# Side-chain swaps in a minibinder against a DUF1840 protein

The starting design was an 89-residue minibinder of helices and strands, set against a DUF1840 domain-containing protein from Pseudomonadota.

Target sequence: MAIITFKSPAAGDVIMFGKVARVLLEVIGKDPDDARGIVTVAQLPDAIAALRRAASEDKARAEAPPGDADEDDDAPRGMEGPVALWQRAAPLIELMQYALAEEQPVIWE

Starting binder sequence: SEEEEALRLFFEKLREIQREYPEFGDEDAIAFLSIKTSSGRRIPVAIVIAGNRAYVFYFEGGRLKIRRAEDAEEAIRKARRIAEELDLQ

Structure prediction before any mutation:
Amino acid sequence: MAIITFKSPAAGDVIMFGKVARVLLEVIGKDPDDARGIVTVAQLPDAIAALRRAASEDKARAEAPPGDADEDDDAPRGMEGPVALWQRAAPLIELMQYALAEEQPVIWE
Amino acid sequence: SEEEEALRLFFEKLREIQREYPEFGDEDAIAFLSIKTSSGRRIPVAIVIAGNRAYVFYFEGGRLKIRRAEDAEEAIRKARRIAEELDLQ
């Protein structure tokens, strides 16, 4: 079991348990196997945009009714389910927006 | 500091929830926010995402309060409103 803590001087911590934190690290272009790292102020806009895009796509998929005739049922299904990802991303997006507004980095460890 | 103590108490409360609801765990997230209000003060509020549920944790009059939200976005909106209300006190 892994715990990843995202931190910034601009706000409190975001603590994530398990595999969702690893998925979000991949979304922002970081190595999910890094035990610690940094999202610099310069990197924050792209990281936020990537998280928002992934969360929006996941939320749209979660809110769509299951189609009987018009959807491809062959699509792979993740272990996290669609609602879980966008919900977990929201607090991290909030932290990163605070950090960007205060020109502070975000680290994880 | 007040933020460090609030963080400890919120984390302790989350562990109590996880013990009562063991399905909470590997996919959970907690955001401990220092919300900057319109007056410029910072008010600690925590958002907990557990078991596809969202909660807002905060202190009012020295007591821990918990509010439920339908999702993370509502929890964030509630947290901002709560911080503004606490700032008026």
């Amino acid at each position: 079991m892994a715990i990843i803590t995202f931190k910034s001087p601009a706000a409190g911590d975001v603590i994530m348990f398990g595999k969702v934190a690893r998925v979000l690290l991949e979304v922002i272009g970081k190595d999910p196997d890094d035990a610690r790292g940094i999202v610099t102020v310069a990197q924050l806009p792209d990281a936020i945009a990537a998280l928002r895009r992934a969360a929006s796509e996941d939320k749209a998929r979660a809110e769509a009714p299951p189609g009987d005739a018009d959807e491809d049922d062959d699509a792979p299904r993740g272990m996290e389910g669609p609602v879980a990802l966008w919900q977990r991303a929201a607090p991290l997006i909030e932290l990163m927006q605070y950090a960007l507004a205060e020109e502070q980095p975000v680290i994880w460890e | 500091s007040e933020e460090e103590e609030a963080l400890r108490l919120f984390f302790e409360k989350l562990r109590e929830i996880q013990r009562e609801y063991p399905e909470f765990g590997d996919e959970d997230a907690i955001a401990f926010l220092s919300i900057k209000t319109s007056s410029g003060r910072r008010i600690p509020v925590a958002i907990v995402i557990a078991g596809n549920r969202a909660y807002v944790f905060y202190f009012e009059g020295g007591r821990l309060k918990i509010r439920r939200a339908e999702d993370a976005e509502e929890a964030i909106r509630k947290a901002r409103r709560i911080a503004e209300e606490l700032d008026l006190q």

All structures and binding effects described here came from computation, and none was measured.

The binder's first strand and the loop before it lay along the target's G12 to I15, joined to that stretch by backbone hydrogen bonds. Its second helix rested against a target helix carrying Q87, A90 and E94. Salt bridges ran from binder D28, R42, E73 and R80 to target R88, E102, K59 and E94, respectively. Each candidate was made from the best design so far, the incumbent, and compared with it.

## 1. I49L

Binder I49, on the second strand, lay against target R88. Swapping it for leucine left computed binding about the same. The leucine kept R88 and also reached target P91, but this rearrangement of the same hydrophobic bulk apparently offered little. The starting design remained the incumbent.

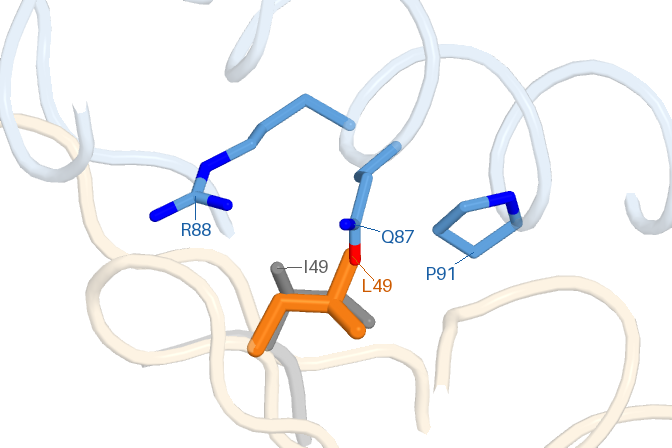
The I49L swap near target Q87, R88 and P91, with the old side chain in gray, the new one in orange and target residues in blue. Dashes in these pictures mark polar contacts in a single prediction; the discussion ignores those that don't recur across predictions.

## 2. L14F

In the binder's first helix, L14 had no consistent partner on the target. With phenylalanine there, computed binding held level, and the swap was set aside. The ring met target F17 in a shifted pose, and binder F11 gained target I3 and F17. Binder I30 and F32 lost their backbone hydrogen bonds to the target, however, so gains and losses may have cancelled.

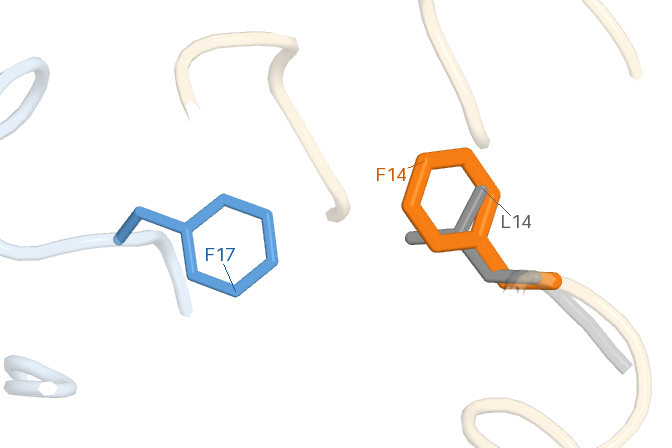
L14F beside target F17, with the old binder superimposed on the new pose.

## 3. I30G

Binder I30, in the loop before the first strand, was hydrogen-bonded to target I15, backbone to backbone. Removing its side chain made no appreciable difference to computed binding, and the incumbent stayed. Glycine preserved the bond, although binder F32 and L33 lost side-chain contact with target I15 and E94, respectively. The position seemed to contribute mainly its backbone.

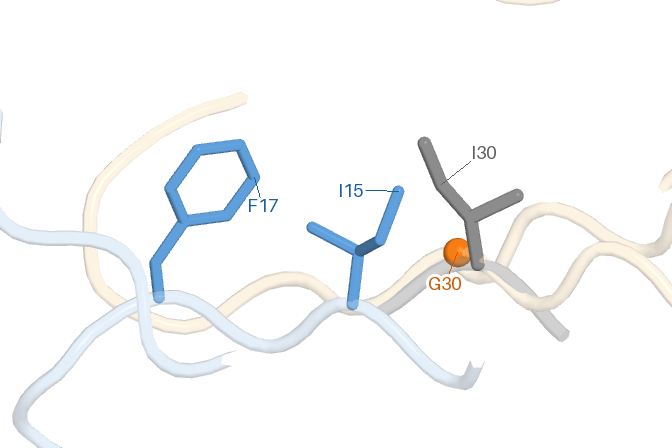
I30G shown with target I15 and F17.

## 4. I30A

This candidate put alanine in place of the same binder isoleucine, the backbone partner of target I15. Computed binding went neither up nor down, so isoleucine was retained. The pose moved, leaving alanine only grazing I15, and the losses included the salt bridge from binder E73 to target K59. The contacts did not explain why this cost so little.

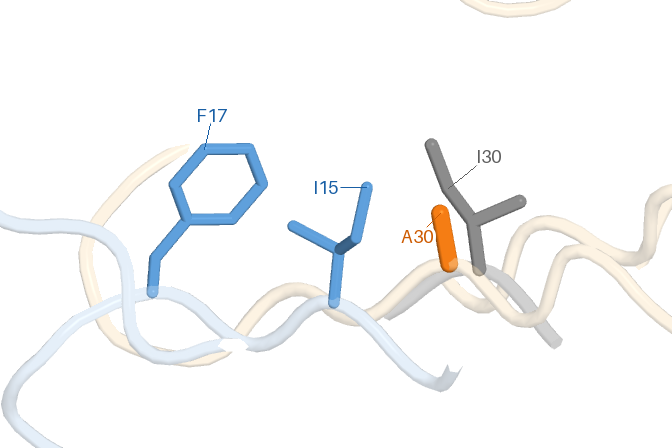
I30A alongside target I15 and F17.

## 5. I35R

On the binder's first strand, I35 made only glancing contact with target Y98. An arginine gave much the same computed binding and was not adopted. It formed a salt bridge to target E94 and a hydrogen bond to Y98, while binder L33 lost E94 and binder F32 lost its bond to target G12. Those losses, or the cost of stripping water from charged groups, may have offset the new links.

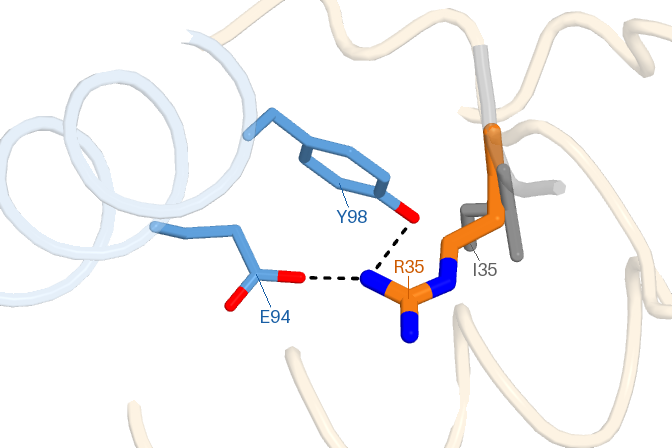
I35R with target E94 and Y98.

## 6. R42E

Binder R42, on the second strand, formed a salt bridge with target E102 and a hydrogen bond to the backbone of target A10. Computed binding went down when glutamate replaced it, and arginine stayed. The candidate could not be placed reliably on the target. Glutamate probably failed to replace arginine as a hydrogen-bond donor, and its negative charge would have faced another on E102.

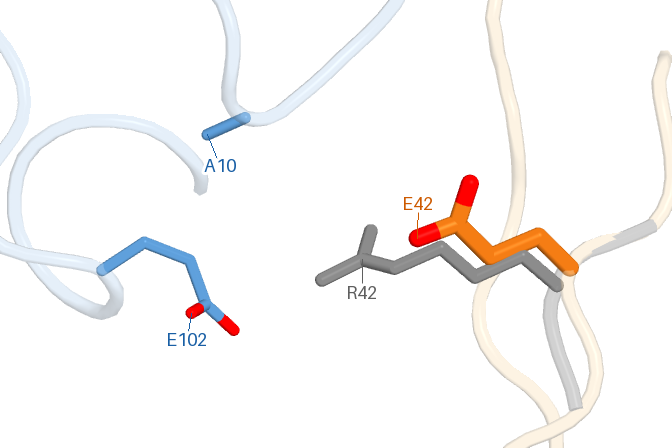
R42E near target A10 and E102, with the variant superimposed on the earlier design's pose.

## 7. F32I

Binder F32, in the first strand, bonded through its backbone to target G12 and D13 and rested against G12 and I15. The swap to isoleucine left computed binding essentially unchanged and was not kept. Isoleucine held the D13 bond and the I15 contact, while binder S34 took over the pairing with G12. An aromatic ring thus appeared unnecessary when another hydrophobic, strand-favoring residue stood in.

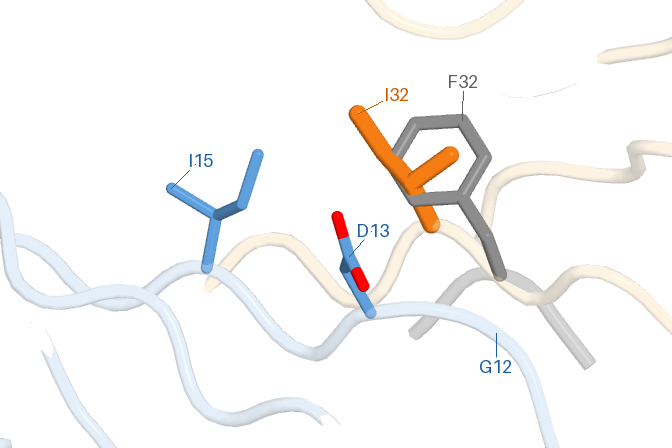
F32I beside target G12, D13 and I15.

## 8. I76L

From the binder's second helix, I76 touched target A90 and E94. With leucine, computed binding went up, and this candidate became the incumbent. Leucine had the same partners, and binder L33 lost its contact with E94, so the contacts alone did not account for the gain. Leucine generally suits a helix better than the beta-branched isoleucine, and its shape may have fitted more comfortably between the helices.

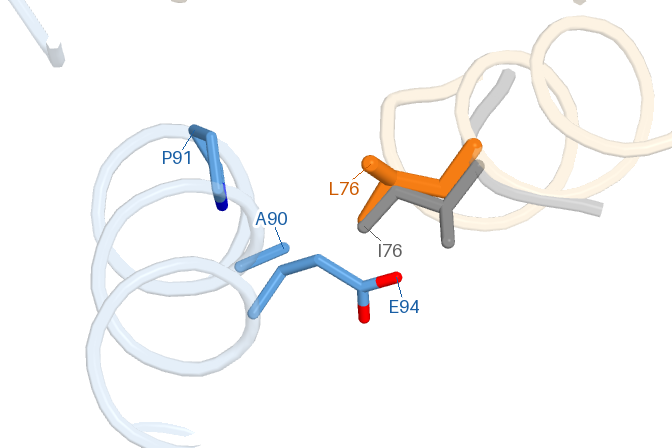
I76L facing target A90, P91 and E94.

## 9. D28I

In the new incumbent, binder loop residue D28 lay against target F17 and formed a salt bridge with target R88. Isoleucine sent computed binding down and was dropped. No dependable pose emerged. A hydrophobic residue might have suited F17, but it could not pair with the charge on R88, and it may also have altered the loop's shape.

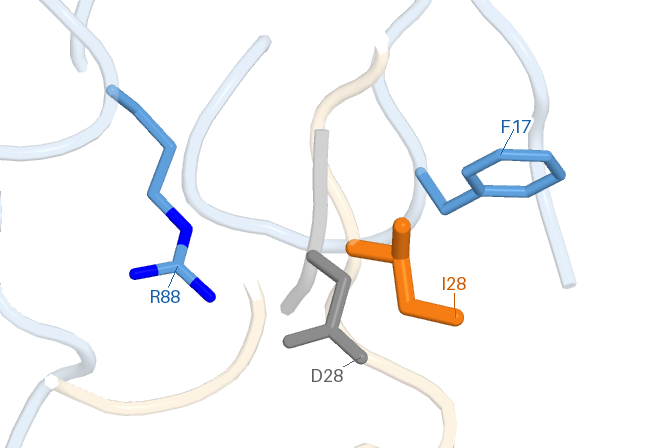
D28I with target F17 and R88.

## 10. A31T

Binder A31, on the first strand, touched target P91. Threonine raised computed binding and was carried forward with I76L. It still met P91, but the pose shifted: binder F32 now paired its backbone with target I15 instead of D13, taking over from binder I30. Binder L33 gained target V14, and binder F11 gained target F17. Threonine favors strands and may have encouraged this altered pairing.

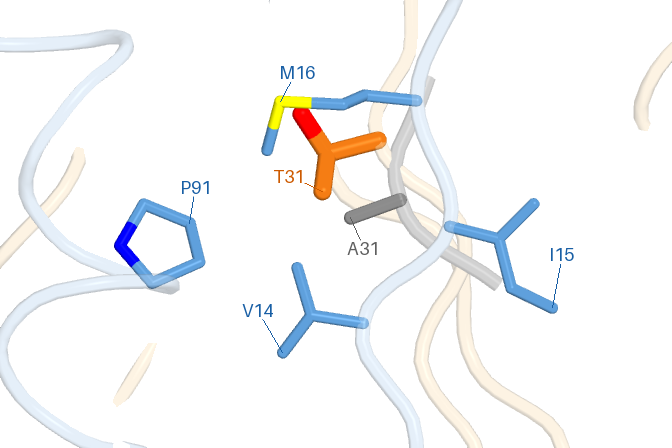
A31T among target V14, I15, M16 and P91, with the old binder superimposed on the new pose.

## 11. A72Y

At the start of the binder's second helix, A72 sat against target Q87 and hydrogen-bonded to it through the backbone. Computed binding fell steeply with tyrosine, leaving the incumbent in place. The complex had no trustworthy predicted arrangement. Most likely the large ring could not be accommodated where the binder's backbone came so close to the target.

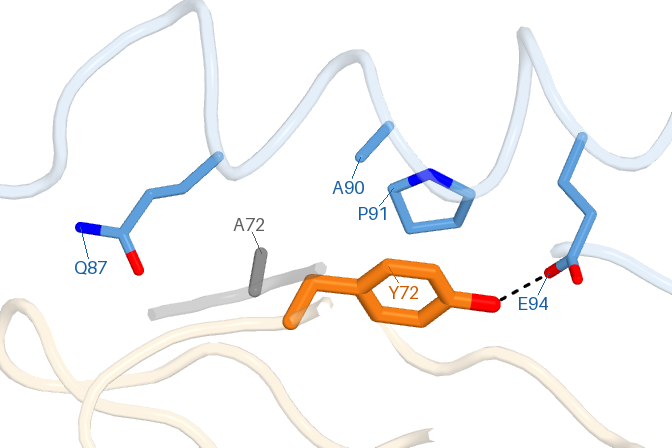
A72Y near target Q87, A90, P91 and E94.

## 12. L76K

Binder L76 by now touched target A90, P91 and E94. The swap to lysine drove computed binding far down, and leucine was kept. The candidate's position on the target was uncertain. Although E94 offered a possible charge partner, lysine would probably have had to bury its charge beside the nonpolar A90 and P91, a setting better suited to leucine or isoleucine.

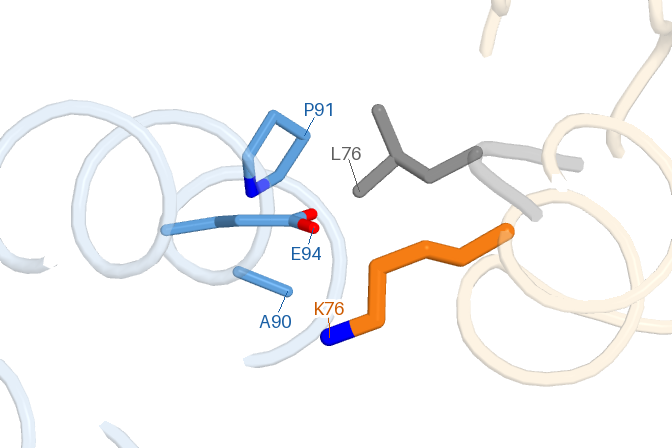
L76K beside target A90, P91 and E94.

## 13. F32D

Binder F32 held target I15 through both backbone hydrogen bonding and side-chain contact. With aspartate, computed binding dropped sharply, and the swap was discarded. The binder found no well-defined placement. Unlike the isoleucine tolerated earlier, aspartate is charged and a poor strand former, so it plausibly undermined both the nonpolar contact and the pairing.

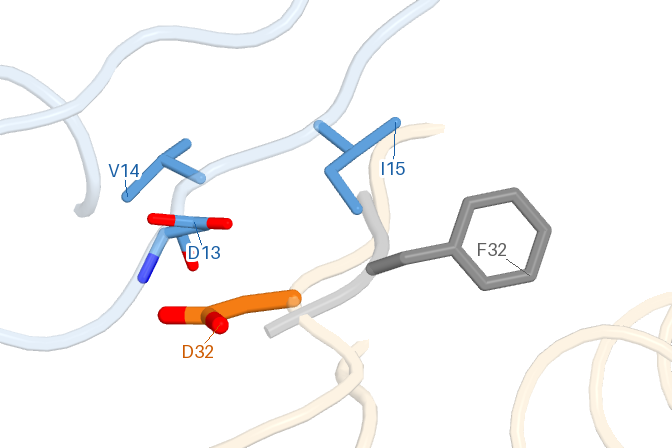
F32D near target D13, V14 and I15, with the variant superimposed on the earlier design's pose.

## 14. I49P

In the incumbent's pose, binder I49 rested against target Q87. Proline took computed binding up by a wide margin and joined I76L and A31T in the incumbent. It touched target V83 as well as Q87, while binder loop residues D26 and A29 gained target P82 and V83, respectively. Proline often disrupts strands, but here its compact ring may have let the loops approach. Leucine, tried in the earlier pose, had offered no such reduction in bulk.

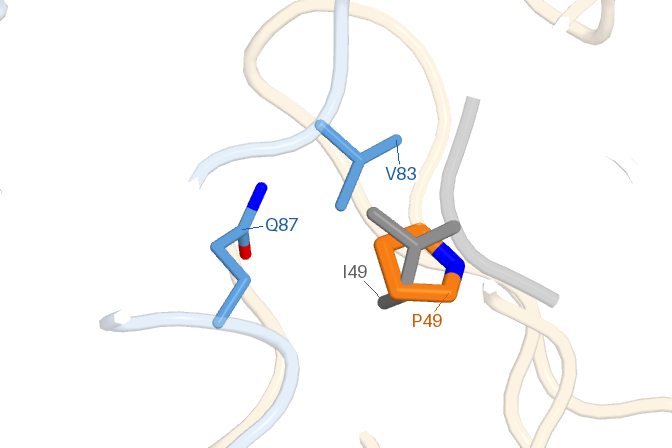
I49P with target V83 and Q87.

## 15. D71F

Binder D71, in the loop leading into the second helix, lay against target W86. Computed binding went down heavily with phenylalanine, which was not retained. The ring still touched W86, while binder D26 lost target P82, a small change for so large a fall. Aspartate just before a helix often caps its exposed backbone amides, a role phenylalanine could not have filled.

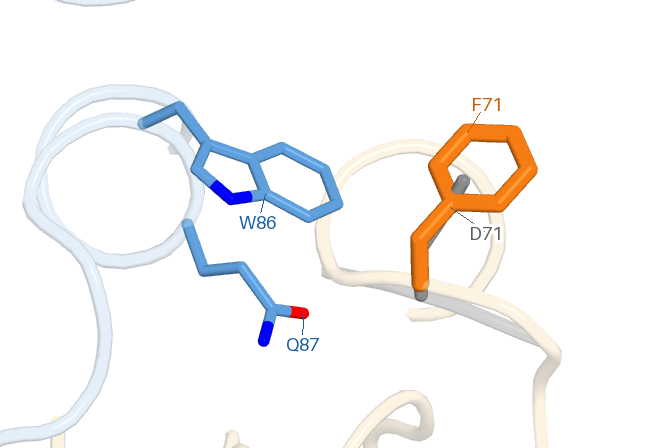
D71F beside target W86 and Q87.

## 16. D71W

Here tryptophan replaced binder D71, the neighbor of target W86. The result was a large drop in computed binding, so aspartate stayed. Contact with W86 persisted, but binder A72 lost its hydrogen bond to target Q87, and binder E3 came near the like-charged target D13. Both aromatic swaps suggested that the local geometry mattered more than extra nonpolar surface against W86.

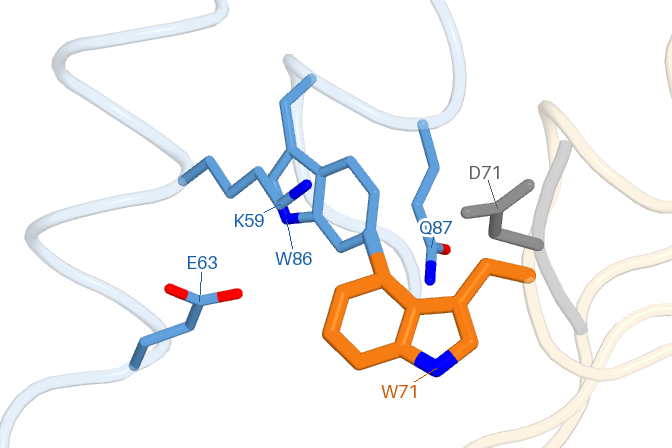
D71W among target K59, E63, W86 and Q87.

## 17. L33I

On the binder's first strand, L33 touched target V14. Its isomer isoleucine lowered computed binding and was passed over. The V14 contact survived and the backbone of binder G51 gained a hydrogen bond to target Q87, but binder E3 again approached target D13. That repulsion or a poorer fit of the branched side chain could have contributed, though the contacts did not settle the cause.

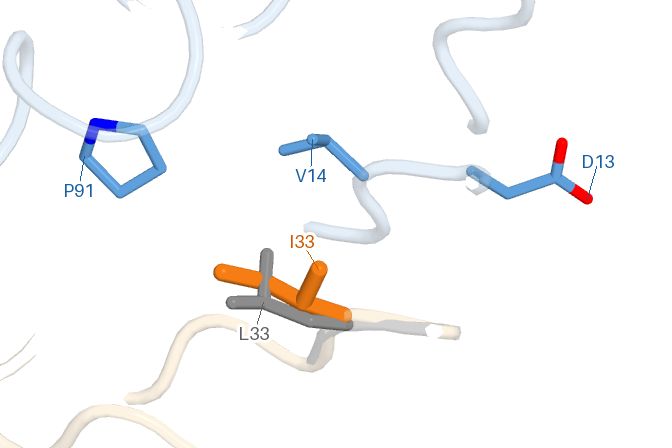
L33I with target D13, V14 and P91.

## 18. F11I

Binder F11 reached from the first helix to the ring of target F17. When it became isoleucine, computed binding declined, and the incumbent stood. Isoleucine only brushed F17; elsewhere, binder D26 lost target P82 and binder G51 gained a bond to target Q87. The shorter side chain probably could not reproduce the contact between aromatic rings.

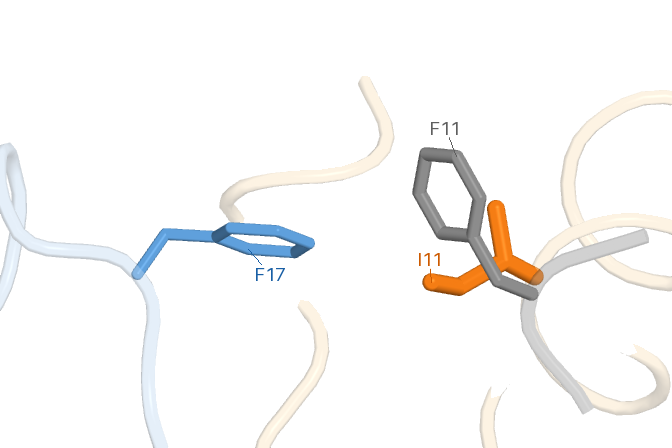
F11I next to target F17.

## 19. A72N

Asparagine was tried in place of binder A72, which touched target Q87 and bonded to it through the backbone. Computed binding went far down, and alanine was retained. Asparagine still met Q87 but without the hydrogen bond, and binder D28, A29 and P49 lost target F17, V83 and Q87, respectively. As with tyrosine, added bulk seemed to prevent a close approach.

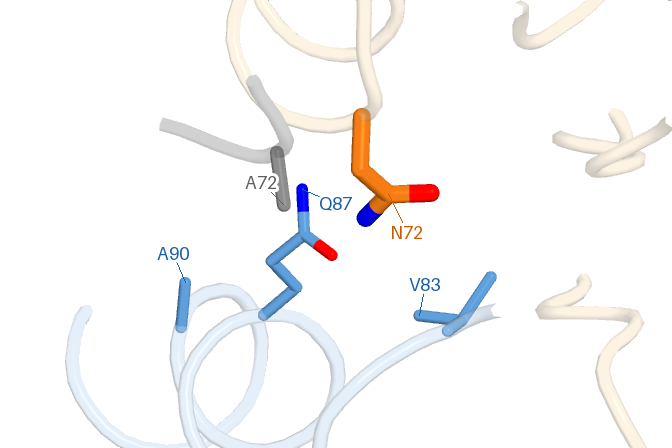
A72N near target V83, Q87 and A90.

## What this target wants from a binder

The best design overall was candidate 14, carrying A31T+I49P+I76L. Its computed binding was far above that of the start, and its interface was predicted with confidence.

Final binder sequence: SEEEEALRLFFEKLREIQREYPEFGDEDAITFLSIKTSSGRRIPVAIVPAGNRAYVFYFEGGRLKIRRAEDAEEALRKARRIAEELDLQ

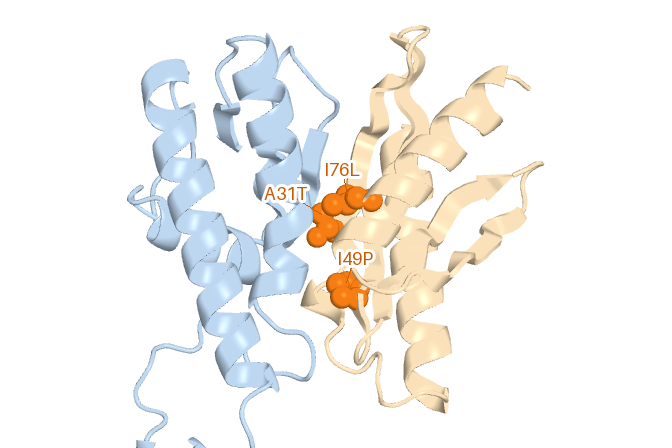
The whole final complex, with the target in pale blue, the binder in pale orange and the side chains that differ from the start as orange spheres.

Along the target's D13 to F17, the predictions favored backbone pairing backed by hydrophobic side chains. Binder F32 and S34 paired with target I15 and D13. Position 32 accepted phenylalanine or, in the earlier pose, isoleucine. Leucine was preferred at binder position 33, against target V14, and phenylalanine at 11, against target F17.

Across the target's P82 to E94, the predictions favored a close fit. In the binder, that meant threonine at 31 against target P91, proline at 49 against V83 and Q87, a small alanine at 72 against Q87, and leucine at 76 against A90, P91 and E94. They also favored keeping the binder's charged D28, D71 and R42, the last of which ended up bridged to target D13.

The swaps to avoid, by these predictions, were charged residues at binder positions 32 and 76, aromatic rings at 71 and larger side chains at 72, followed by a reversed charge at 42 and isoleucine at 11, 28 or 33. New contacts from positions 14 and 35 came with lost backbone bonds and brought no predicted benefit.